# Shaping a nanobody against a plasmid stabilization protein

The target is a plasmid stabilization system protein from Pseudomonadota.

Target sequence: MLSYEITALAEEDLRAIARYTVDTWGIEQAKHYEALLLKRFQEIAQGNITPKVFLKNRSDLLFTHCEHHFIFYWQPKDRKKPIILAVLHERMDLMQRVKNRLVT

Starting nanobody, numbered sequentially along the chain: QVQLVESGGGMVQPGGSLRLSCAASGFIGHFDEKSWVRRAPGKGPEWVSSIYLLSGVTLYADSVKGRFTISRDNAKNTLYLQMNSLKPEDTALYYCAKSMSSDRLNYDDWGQGTQVTVSS

All structures and binding outcomes here are computational estimates, and none has been measured.

## CDR2 and the surface around target E11

Step 1. Binder V57 makes no lasting contact with the target. What does V57→R do?

Prediction: The variant far outperforms the start in silico and becomes the reference, the design that later steps build on and are compared with. R57 forms a salt bridge with target E11, hydrogen-bonds to the I6 backbone and rests against A8. Its reach and positive charge likely outweigh the loss of a backbone hydrogen bond between binder S55 and target E11.

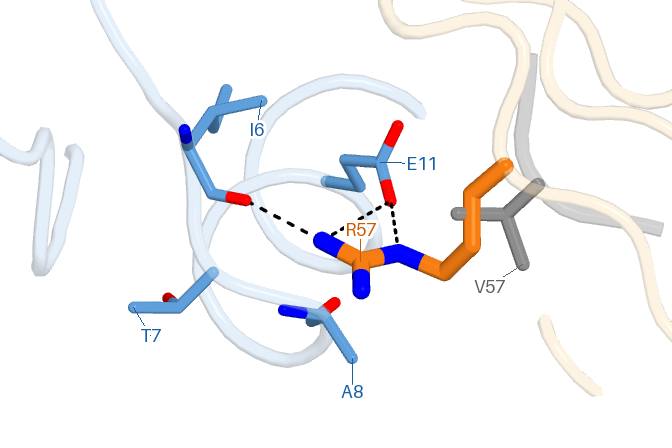
V57→R, with the old side chain gray, the new one orange, and target I6, T7, A8 and E11 blue. Throughout, dashed lines are the polar contacts of just the one model drawn; the text counts only contacts that most of the models share.

Step 2. Binder S55 hydrogen-bonds to target E11, while R57 engages I6, A8 and E11. How do S55→Y and R57→Y fare together?

Prediction: They rank far worse, and the reference stays. No reliable binding pose emerges. Two bulky rings may crowd this site while removing polar partners of E11.

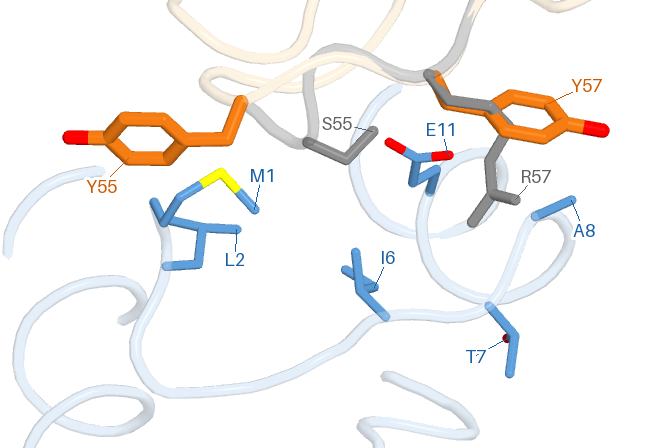
S55→Y and R57→Y laid onto the earlier design's pose, near target L2, I6, A8 and E11.

Step 3. Binder L54 lies against target L2 and L38, and S101 in CDR3 grazes R15 and R19. What follows from L54→V with S101→V?

Prediction: Modelled binding is much weaker, so neither is kept. V54 touches target I6 and L14 instead, while V101 remains marginal. The shorter valine may fit the hydrophobic patch less well, but the two effects cannot be separated.

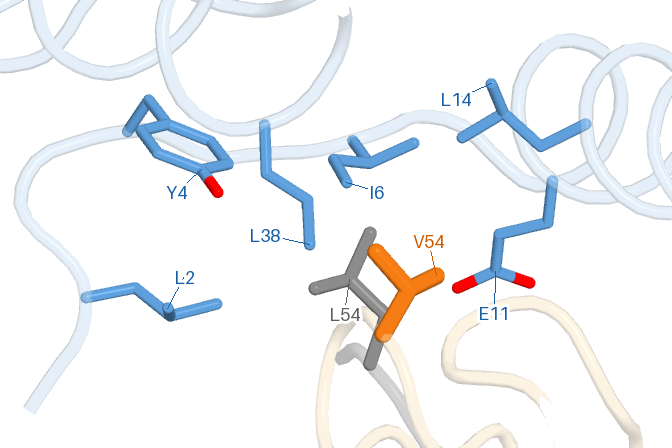
L54→V among target L2, I6, L14 and L38.

## CDR1 and CDR3 along the target helices

Step 4. Binder F27 in CDR1 rests on target I27 and K31. How does F27→Q compare?

Prediction: It ranks worse and is dropped. Q27 keeps K31 and hydrogen-bonds to target E28, but leaves I27. Binder H30 also loses a hydrogen bond and packing with target E34, although M100 gains target A18. The new contacts apparently do not replace the ring's fit.

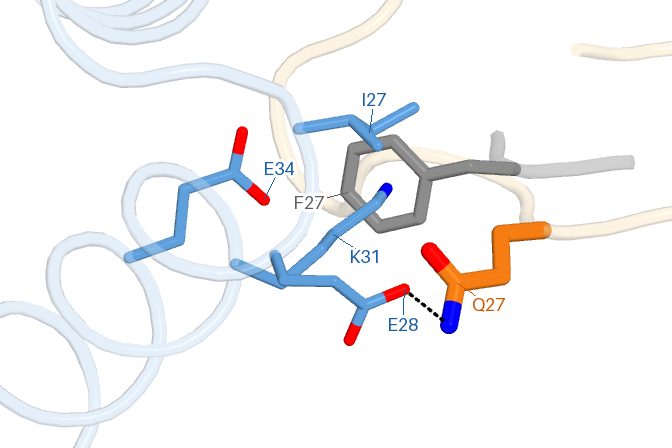
F27→Q beside target I27, E28, K31 and E34.

Step 5. Binder F31 nestles among target L14, A18, E34, L37 and L38, and S55 hydrogen-bonds to E11. What happens with F31→L and S55→G?

Prediction: The pair underperforms heavily in silico and is set aside. The nanobody cannot be placed with confidence. An underfilled hydrophobic pocket, a missing serine hydroxyl or both could be responsible.

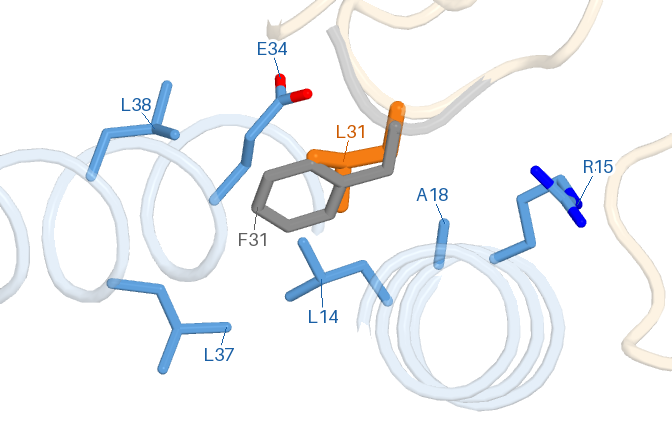
F31→L with target L14, A18, E34, L37 and L38.

Step 6. Binder D32 has no stable partner on the target. Does D32→A matter?

Prediction: The ranking is about the same, and the reference is unchanged. A32 also stays clear of the target, while binder M100 picks up target A18. Removing this charge seems to matter little here.

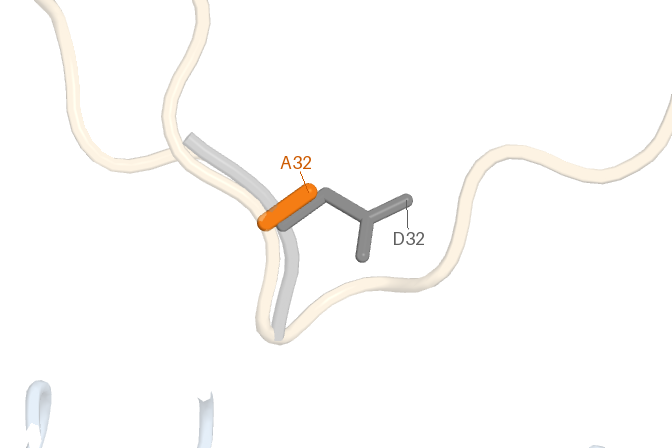
D32→A, with no target residue close enough to draw.

Step 7. In the reference, binder M100 in CDR3 leans on target R19. What does M100→Y bring?

Prediction: Predicted binding is essentially unchanged, so methionine stays. Y100 touches target A18 as well as R19, suggesting that this surface accepts either large side chain.

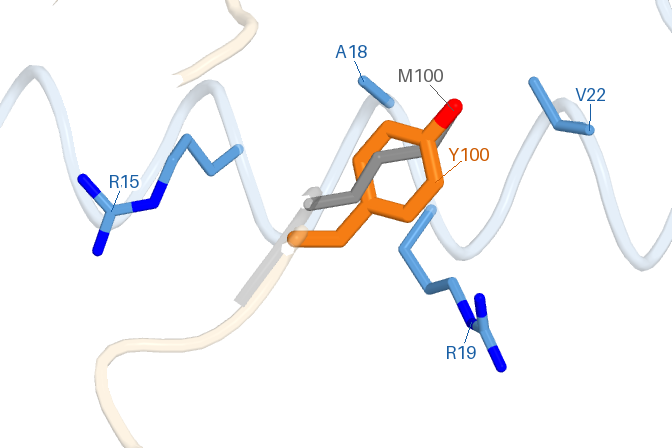
M100→Y near target R15, A18, R19 and V22.

## Charged contacts of CDR2 and CDR3

Step 8. Binder R57 contacts target A8, E11 and the backbone of I6. What is the effect of R57→Y alone?

Prediction: It underperforms the reference in silico and is not kept. Y57 retains only A8. Binder E33, Y52 and L54 gain contacts with target R15, A8 and E11 respectively, but these apparently cannot repay the lost salt bridge and hydrogen bond. The larger drop in step 2 suggests that S55→Y adds a cost there.

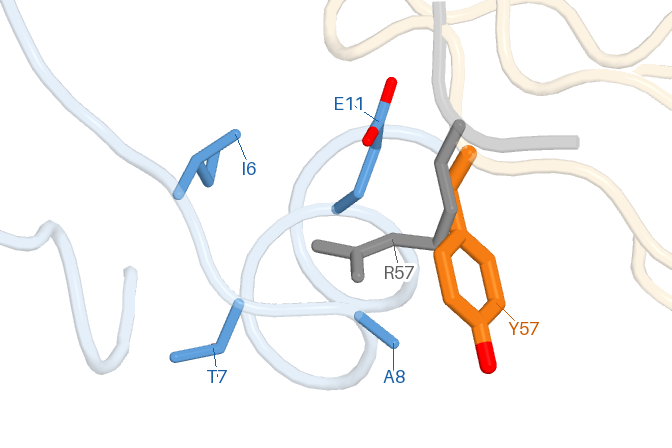
R57→Y beside target I6, T7, A8 and E11.

Step 9. Starting from the same contacts with target I6, A8 and E11, how does binder R57→A fare?

Prediction: Computed binding is weaker, and arginine remains. A57 only brushes E11, though binder S55 regains its backbone hydrogen bond to that residue. Valine, tyrosine and alanine all trail arginine, which points to a need for charge and reach together.

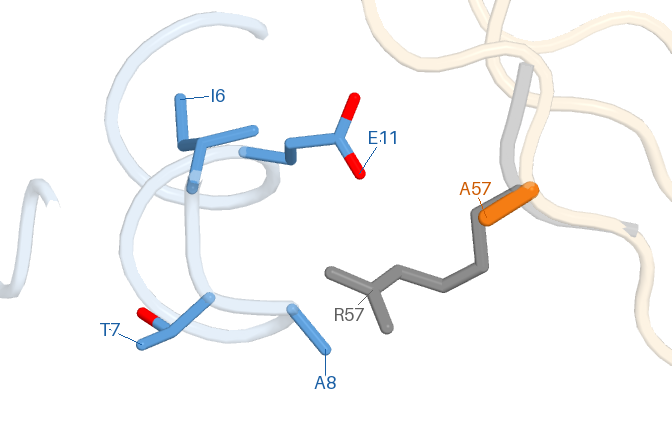
R57→A beside target I6, T7, A8 and E11.

Step 10. Binder D108 in CDR3 forms a salt bridge with target R19. What comes of D108→E?

Prediction: The variant ranks about level and is not adopted. E108 has no persistent target contact, so the bridge probably contributes little, as is common for ion pairs exposed to water.

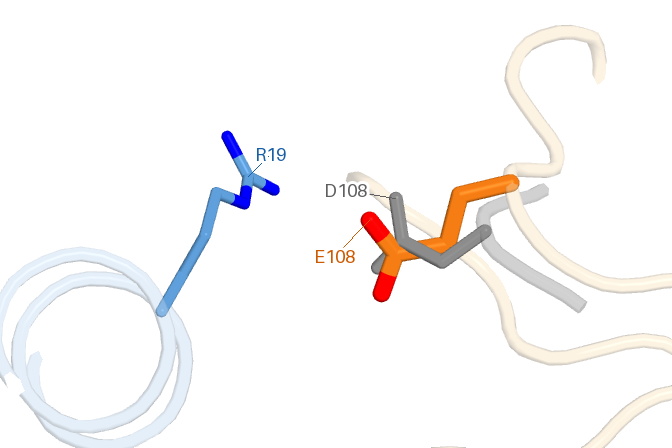
D108→E near target R19.

Step 11. Binder R57 engages target I6, A8 and E11, whereas S101 skims R15 and R19. How does R57→Y with S101→D rank?

Prediction: It ranks far worse, leaving the reference in place. Y57 again keeps only A8, and D101 forms no salt bridge with either arginine. Binder Y52 gains target E12, and L54 and S55 gain backbone hydrogen bonds to E11. The drop exceeds that in step 8, implicating S101→D, though the contacts do not show why.

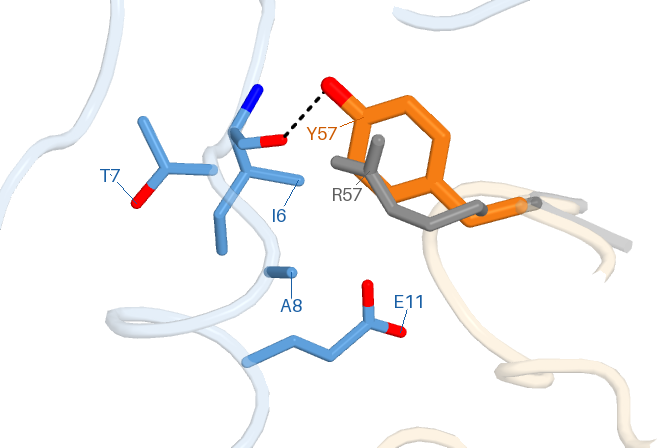
R57→Y with target I6, T7, A8 and E11.

## The CDR1 surface and its CDR3 neighbours

Step 12. Binder F31 sits among target L14, A18, E34, L37 and L38. What does F31→V do?

Prediction: Predicted binding is far weaker, and the change is discarded. The model gives no dependable pose. Valine is probably too small to span this largely hydrophobic pocket between helices.

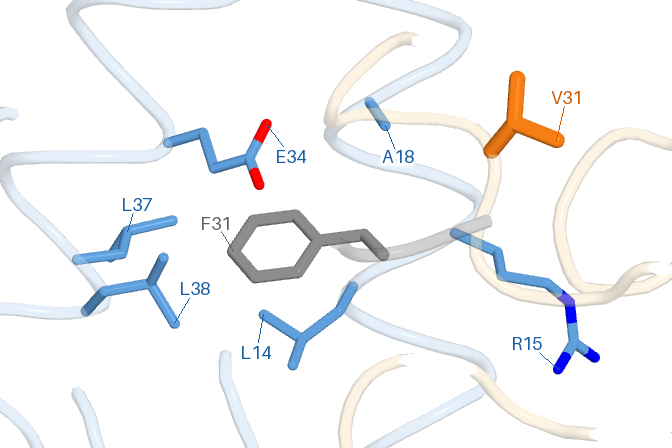
F31→V laid onto the earlier design's pose, among target L14, A18, E34, L37 and L38.

Step 13. Binder E33 in CDR1 has a salt bridge to target R15, and L105 in CDR3 has no regular target contact. What results from E33→D with L105→R?

Prediction: The pair outperforms the reference by a wide margin in silico and replaces it. D33 keeps the bridge, and R105 finds no steady partner. Binder S102 gains a hydrogen bond to target E12, while R57 and M100 gain packing against target E11 and A18. The shorter acid may draw the loops closer, or R105 may influence CDR3's shape, but neither change can be credited alone.

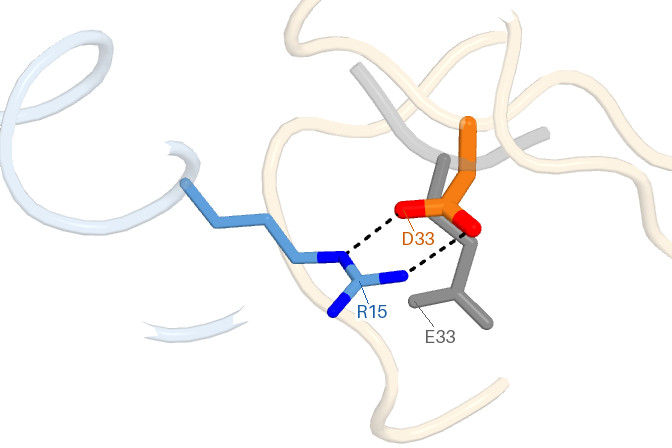
E33→D next to target R15.

Step 14. Binder F27 lies across target I27 and K31. How does F27→L perform?

Prediction: It ranks far worse, so phenylalanine stays. L27 touches the same two residues, leaving the drop unexplained by contacts. The flat ring's shape may matter more than hydrophobicity alone.

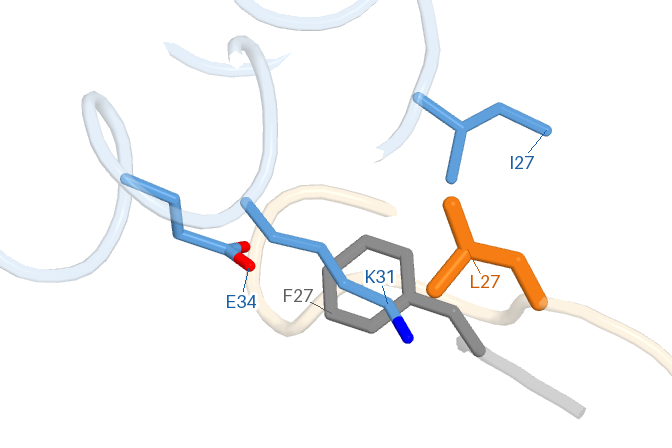
F27→L beside target I27, K31 and E34.

Step 15. Binder F31 contacts target L14, A18, E34, L37 and L38. What happens with F31→L by itself?

Prediction: It greatly underperforms in silico and is dropped. No trustworthy pose is found, so this change suffices for a loss like that in step 5. As with valine, a smaller aliphatic side chain seems unable to stand in for the ring.

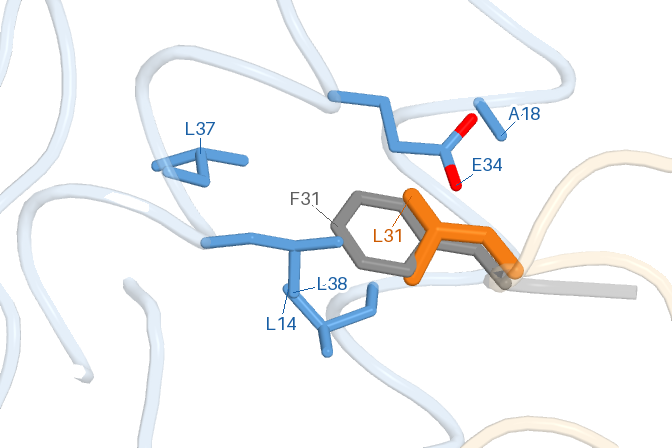
F31→L among target L14, A18, E34, L37 and L38.

Step 16. Binder D32 still lacks a lasting target contact. What does D32→A do in a reference that carries D33 and R105?

Prediction: Predicted binding is stronger, and this variant becomes the reference. A32 stays off the target and binder L54 loses target L38, so contacts do not explain the gain. The contrast with step 6 suggests a dependence on context, perhaps relief of repulsion from neighbouring D33.

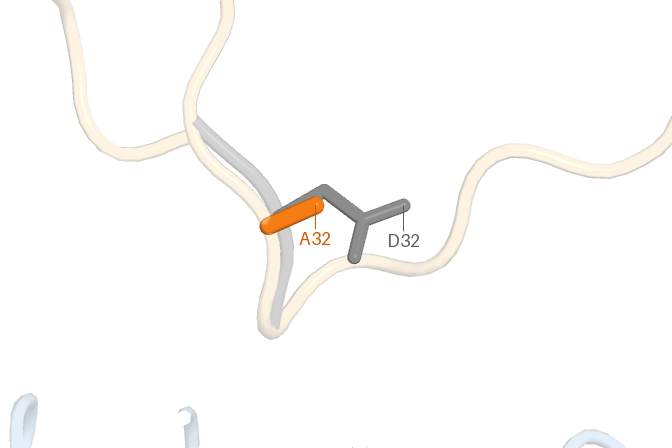
D32→A, with no target residue near enough to appear.

Step 17. Binder F27 touches target I27 and K31, and M100 lies along A18, R19 and V22. How do F27→D and M100→Q fare?

Prediction: Together they rank worse, and neither is kept. D27 forms a salt bridge with K31 but loses I27, and Q100 loses V22. Target L38 regains binder L54 and loses H30. Reduced nonpolar packing at either changed position may outweigh the new ion pair.

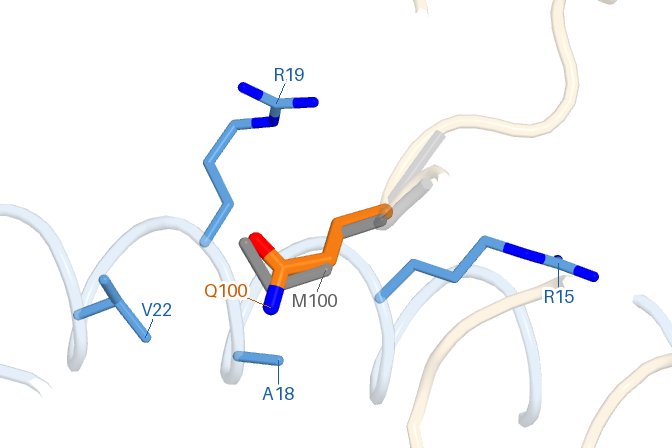
M100→Q near target R15, A18, R19 and V22.

## The whole interface

The best design overall comes from step 16 and carries D32→A, E33→D, V57→R and L105→R. It ranks far better than the start, and its interface is predicted with confidence.

Final sequence: QVQLVESGGGMVQPGGSLRLSCAASGFIGHFADKSWVRRAPGKGPEWVSSIYLLSGRTLYADSVKGRFTISRDNAKNTLYLQMNSLKPEDTALYYCAKSMSSDRRNYDDWGQGTQVTVSS

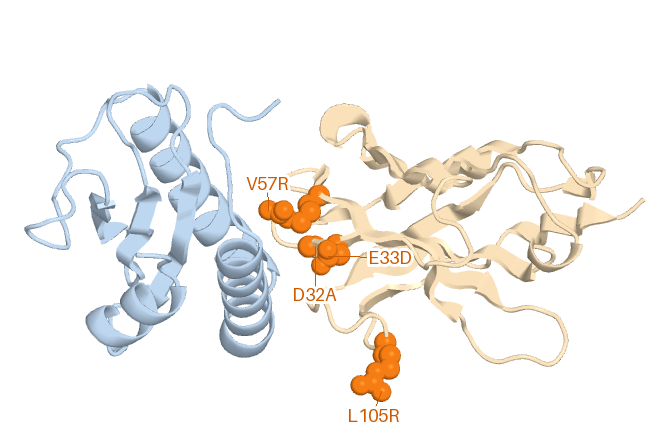
The final complex, with the target pale blue, the binder pale orange and side chains that differ from the start as orange spheres.

The predictions favor two phenylalanines in CDR1: F31 in the pocket lined by target L14, A18, L37 and L38, and F27 against target I27 and K31. Beside them, binder H30 hydrogen-bonds to target E34, though it is never varied.

They also favor complementary polar groups. A long, positive R57 and a small, hydroxyl-bearing S55 meet target E11, while binder D33 pairs with target R15 and S102 hydrogen-bonds to target E12. D33 and R105 are supported only as a pair, and A32 helps only once they are present. At binder position 100, methionine or tyrosine suits the surface around target A18 and R19.

The predictions disfavor shrinking F31, replacing F27 or removing R57. Combinations that alter binder L54, S55 or S101 also rank poorly, although none of those positions is tested alone. An added contact or salt bridge does not by itself mean stronger predicted binding.